The target is a bacterial DUF2384 domain-containing protein.

Target sequence: MASFPQLLNRLYEGEVVDTADLARVSAAHPRSVLRWRVNNATPRRQTEERLLELRAVVDLTRDVMRDDAARSWMRAPNPDLGYEKPLDLVATGQYKRVIDLLLALSEGVTT

Starting nanobody, numbered sequentially along the chain: DVQLVESGGGLVQPGGSLRLSCAASGRISDYLAMGWFRQAPGKEREFIGAIILSVDIPYYALSEKGRFTISRDNSKNTLYLQMNSLRPEDTAVYYCAAGNPFRGRPEGYDYWGQGTLVTVSS

Every structure and outcome here is computed rather than measured, with binding judged from modelled interfaces.

## Variant 1

What happens to the binder with tyrosine in place of Ile57, serine in place of Pro58 and isoleucine in place of Tyr59, all in CDR2?

Prediction: The effect is strongly negative, so the starting design remains the parent sequence. In the parent, Ile57 rests against target Lys96, and Tyr59 against target Leu103, Val109 and Thr111. The variant cannot be placed reliably, perhaps because that packing is disturbed.

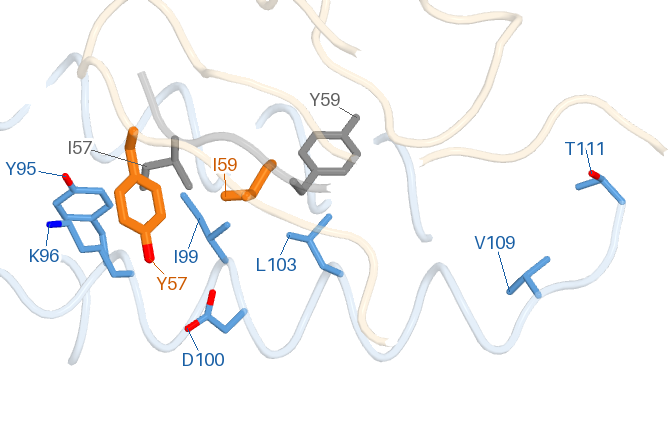
Isoleucine in place of Tyr59 and tyrosine in place of Ile57, with old side chains gray, new ones orange, and target residues including Lys96, Leu103 and Val109 blue. These views use one predicted model apiece and draw its polar contacts as dashes; the text follows the consensus of the predictions, so the two can differ.

## Variant 2

How about lysine in place of Arg27 and arginine in place of Ser29 in CDR1, plus arginine in place of Ser54 in CDR2?

Prediction: Together they have a negative effect. The parent's Arg27 hydrogen-bonds to target Gln6, while the serines fit against target Ala2 and Leu52. No dependable pose emerges, and the arginines may be too bulky.

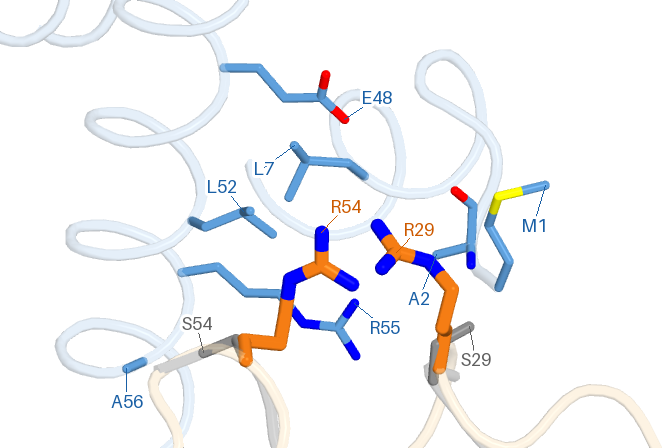
Arginine in place of Ser54 and Ser29, overlaid on the parent's pose near target Ala2, Leu52 and Arg55.

## Variant 3

What does leucine in place of Tyr31 do in CDR1?

Prediction: Its effect is negative, and the binder's placement becomes uncertain. Tyr31 only grazes target Arg55, so the contacts do not explain the loss.

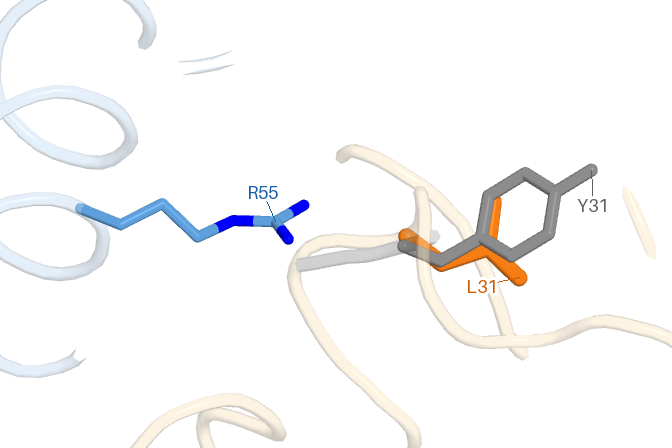
Leucine in place of Tyr31, beside target Arg55.

## Variant 4

What follows from valine in place of Ser54, with tyrosine in place of both Asn100 and Pro101 in CDR3?

Prediction: A large negative effect follows. In the parent, Ser54 hydrogen-bonds to the backbone of target Leu52, and Asn100 to target Arg10. Two added rings might crowd CDR3, but there is no trustworthy pose to check.

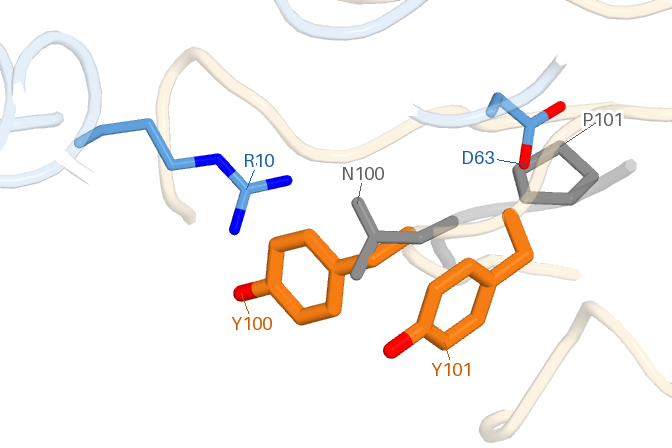
Tyrosine in place of Pro101 and Asn100, overlaid on the parent's pose near target Arg10 and Asp63.

## Variant 5

How does the binder fare with aspartate in place of both Tyr31 and Tyr59, and serine in place of Phe102 in CDR3?

Prediction: The effect is sharply negative, with no settled pose. Three aromatic rings disappear, including Phe102, which lies against target Asp63 and Val64. A charge probably also suits target Leu103 and Val109 poorly.

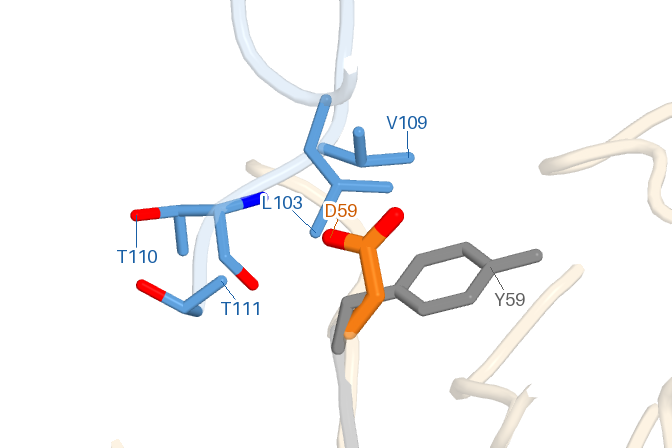
Aspartate in place of Tyr59, overlaid on the parent's pose near target Leu103, Val109 and Thr111.

## Variant 6

What if the only change is leucine in place of Phe102?

Prediction: The effect is about neutral, and the parent sequence stays. Leucine keeps the contact with target Asp63 but loses target Val64, suggesting that a smaller hydrophobic side chain can serve in this background.

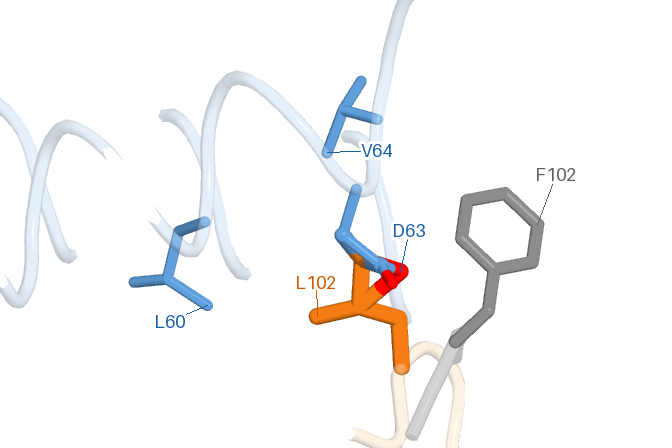
Leucine in place of Phe102, with target Leu60, Asp63 and Val64.

## Variant 7

What comes of combining leucine in place of Tyr31, lysine in place of Asn100 and serine in place of Pro101?

Prediction: The effect is strongly positive, and all three changes enter the parent sequence. Ser101 hydrogen-bonds to target Asp63, which proline only brushed. Lys100 gives up the bond to target Arg10 and just reaches Asp63, while Leu31 makes a backbone hydrogen bond to target Arg55.

Elsewhere, binder Phe47 now meets target Val109, and Phe102 meets target Leu60. Binder Arg103 trades contact with target Ser106 for a hydrogen bond to the backbone of target Asp63. Since Leu31 alone is unfavorable, the CDR3 pair may drive the gain, perhaps by freeing the loop and offering the carboxylate a hydroxyl. Neither is tested alone.

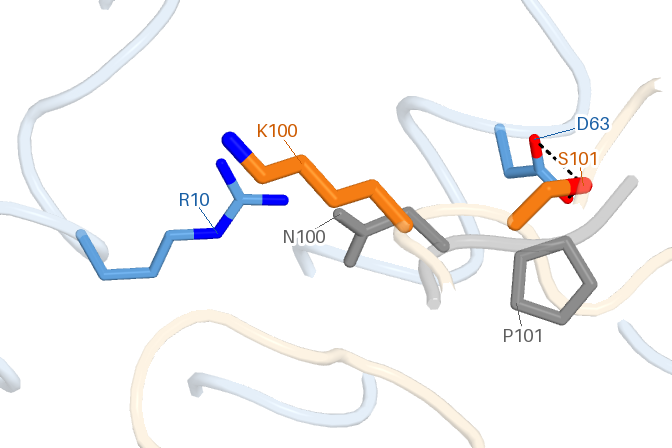
Lysine in place of Asn100 and serine in place of Pro101, with target Arg10 and Asp63.

## Variant 8

How does this parent respond to phenylalanine in place of Tyr59, arginine in place of Phe102 and lysine in place of Arg103?

Prediction: The response is strongly negative, and the pose is unresolved. The parent's Phe102 nestles against target Asp59, Leu60 and Asp63. Losing that ring may matter, though Tyr59's hydroxyl and Arg103's guanidinium go with it.

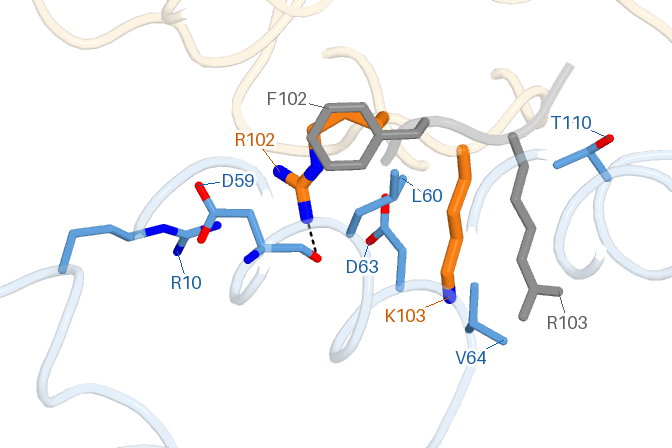
Arginine in place of Phe102 and lysine in place of Arg103, near target Asp59, Leu60 and Asp63.

## Variant 9

What about arginine in place of Ser101?

Prediction: This change has a negative effect. Despite its opposite charge, arginine merely leans on target Asp63, and serine's hydrogen bond is lost. Binder Tyr59 exchanges target Val109 for Ile99, and binder Leu62 loses target Gly108, suggesting that the longer side chain shifts the interface.

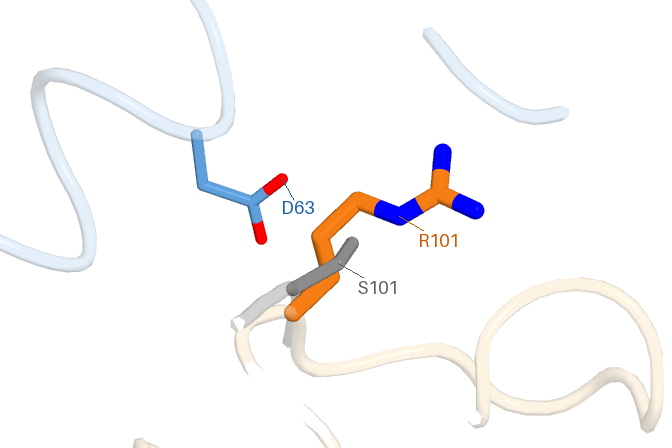
Arginine in place of Ser101, beside target Asp63.

## Variant 10

What is the effect of asparagine in place of Asp30 in CDR1?

Prediction: It is negligible, and the change is not kept. Either residue only skims target Arg55, so the charge seems to matter little here.

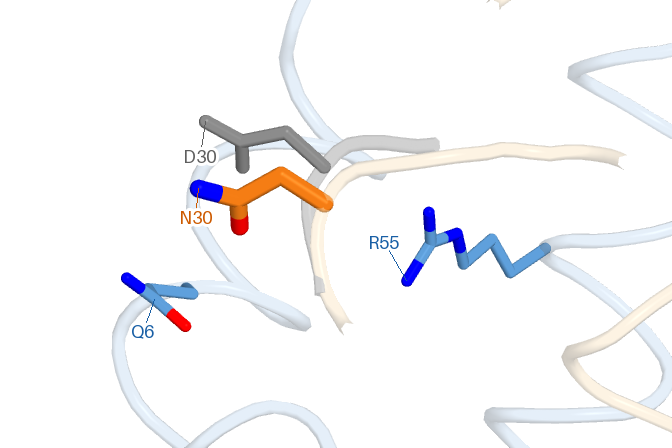
Asparagine in place of Asp30, with target Gln6 and Arg55.

## Variant 11

What results from glycine in place of Val55 in CDR2, isoleucine in place of Phe102 and glutamine in place of Arg103?

Prediction: The combined effect is heavily negative, with no reliable placement. The parent's Val55 sits among target Glu53, Ala56 and Tyr95. Glycine cannot fill that space, although the CDR3 changes near target Asp63 may also contribute.

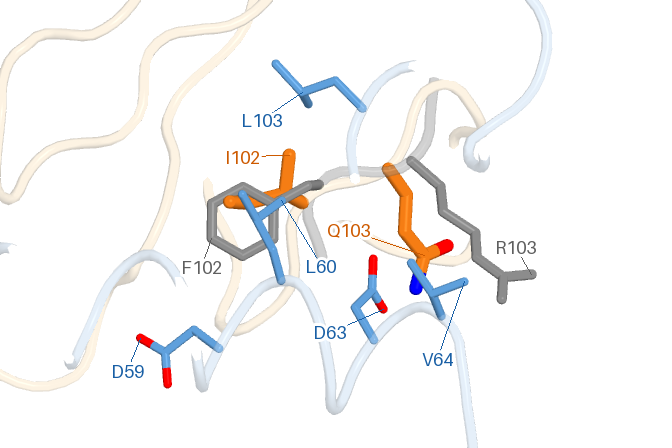
Isoleucine in place of Phe102 and glutamine in place of Arg103, overlaid on the parent's pose near target Leu60, Asp63 and Val64.

## Variant 12

How does arginine in place of Val55 fare?

Prediction: The effect is negative. The binder adopts a different pose, where the arginine forms salt bridges with target Glu49 and Glu53. These apparently do not compensate for losing valine's fit against target Ala56 and Tyr95.

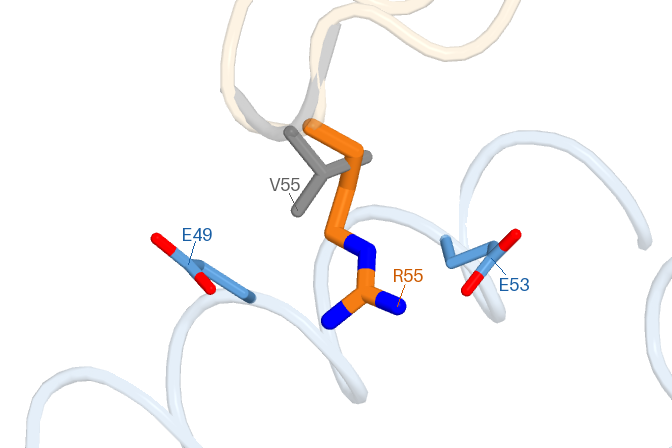
Arginine in place of Val55, near target Glu49 and Glu53, with the parent overlaid on the variant's pose.

## Variant 13

What happens with tyrosine in place of Pro58, threonine in place of Tyr59 and asparagine in place of Lys100?

Prediction: A strongly negative effect results. Of Tyr59's target partners, threonine keeps only Leu103. Tyr58 finds no stable contact, and Asn100 hardly reaches target Arg10. Binder Phe47 and Ile57 lose their packing, and Tyr60 loses its backbone bond to target Thr110. The parent's proline and aromatic ring may support this whole stretch.

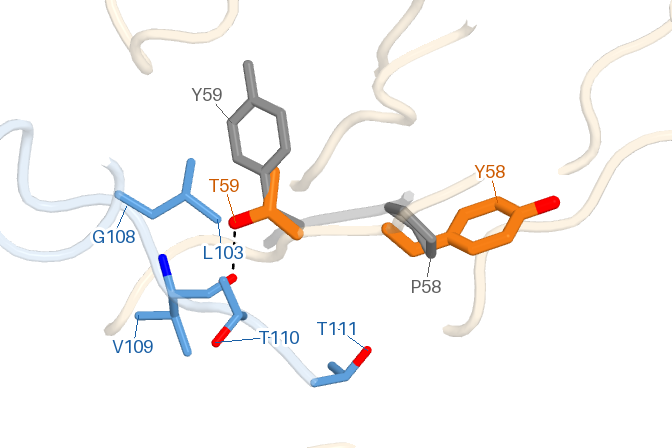
Threonine in place of Tyr59 and tyrosine in place of Pro58, near target Leu103 and Gly108 through Thr111.

## Variant 14

What does arginine in place of Phe102 do on its own?

Prediction: Its effect is strongly negative. Arginine still touches target Leu60, forms a salt bridge with target Asp63 and hydrogen-bonds to target Ser106. The cost of burying a charge on this partly hydrophobic surface probably outweighs those new bonds.

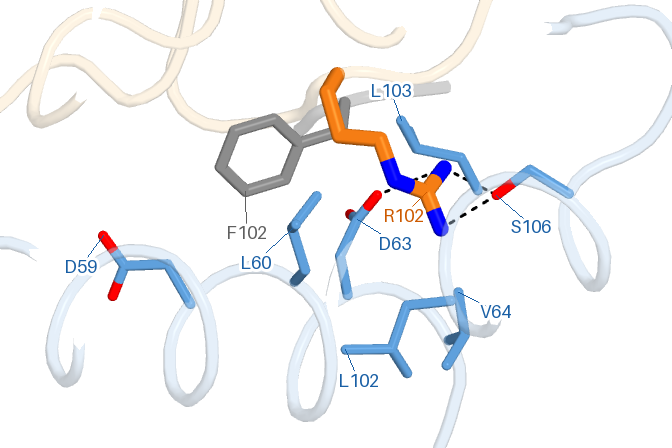
Arginine in place of Phe102, near target Leu60, Asp63 and Ser106.

## Variant 15

How about glycine in place of Ser29, leucine in place of Ser101 and methionine in place of Phe102?

Prediction: These have a large negative effect. Glycine loses Ser29's hydrogen bonds to target Gln6 and Arg55. Leucine touches target Asp63 without serine's hydrogen bond, and methionine retains almost none of the ring's packing. Any of these losses could contribute.

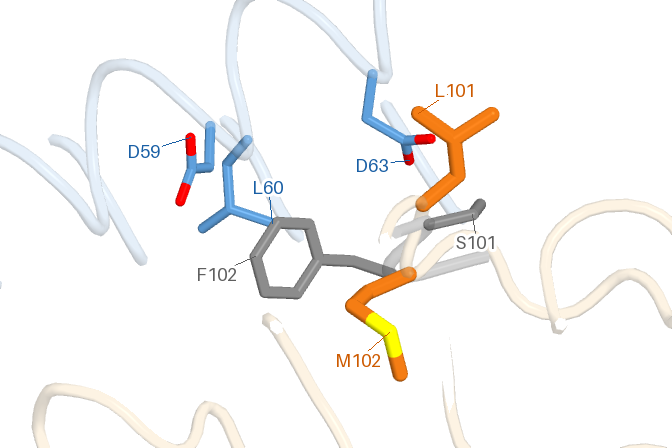
Methionine in place of Phe102 and leucine in place of Ser101, with target Asp59, Leu60 and Asp63.

## Variant 16

What follows from asparagine in place of Leu31?

Prediction: The effect is positive, and the change joins the parent sequence. Both residues make a backbone hydrogen bond to target Arg55, so that contact does not explain the gain.

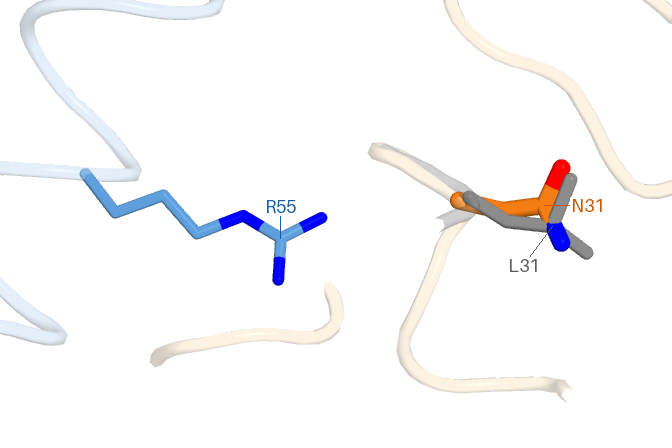
Asparagine in place of Leu31, beside target Arg55.

## What the target wants

The best design overall is variant 16, whose predicted effect relative to the start is strongly positive. It carries asparagine in place of Tyr31, lysine in place of Asn100 and serine in place of Pro101.

Final sequence: DVQLVESGGGLVQPGGSLRLSCAASGRISDNLAMGWFRQAPGKEREFIGAIILSVDIPYYALSEKGRFTISRDNSKNTLYLQMNSLRPEDTAVYYCAAGKSFRGRPEGYDYWGQGTLVTVSS

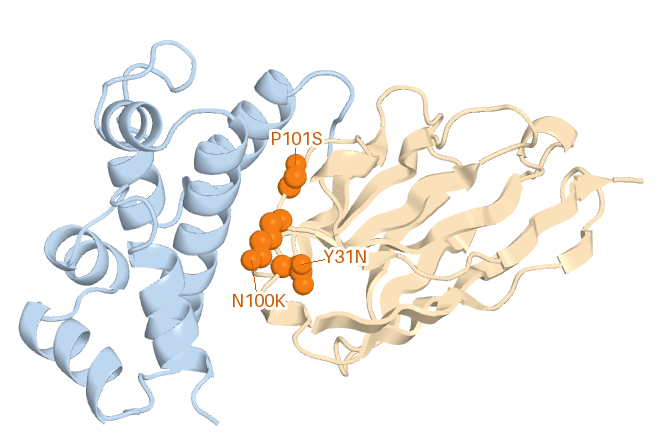
The final complex, with the target pale blue, the binder pale orange and side chains that differ from the start as orange spheres.

In CDR3, the predictions favor a small hydrogen-bond donor at binder position 101, facing target Asp63, and a hydrophobic side chain at 102. The final Phe102 lies against target Leu60, Asp63, Val64, Leu102, Leu103 and Ser106.

In CDR2, they favor keeping small Ser54, compact nonpolar Val55, nonpolar Ile57 and aromatic Tyr59, though only Val55 is tested alone. Framework residues Tyr60 and Leu62 pair their backbones with target Thr110 and Gly108. In CDR1, positions 29 to 31 hold target Arg55 through backbone hydrogen bonds, with asparagine preferred over leucine at 31, while Leu32 covers target Asp59 and Leu60.

The predictions disfavor arginine at binder positions 55, 101 and 102, even with acidic target residues nearby. At these sites, close packing and a well-placed hydrogen bond appear to count for more than an opposite charge.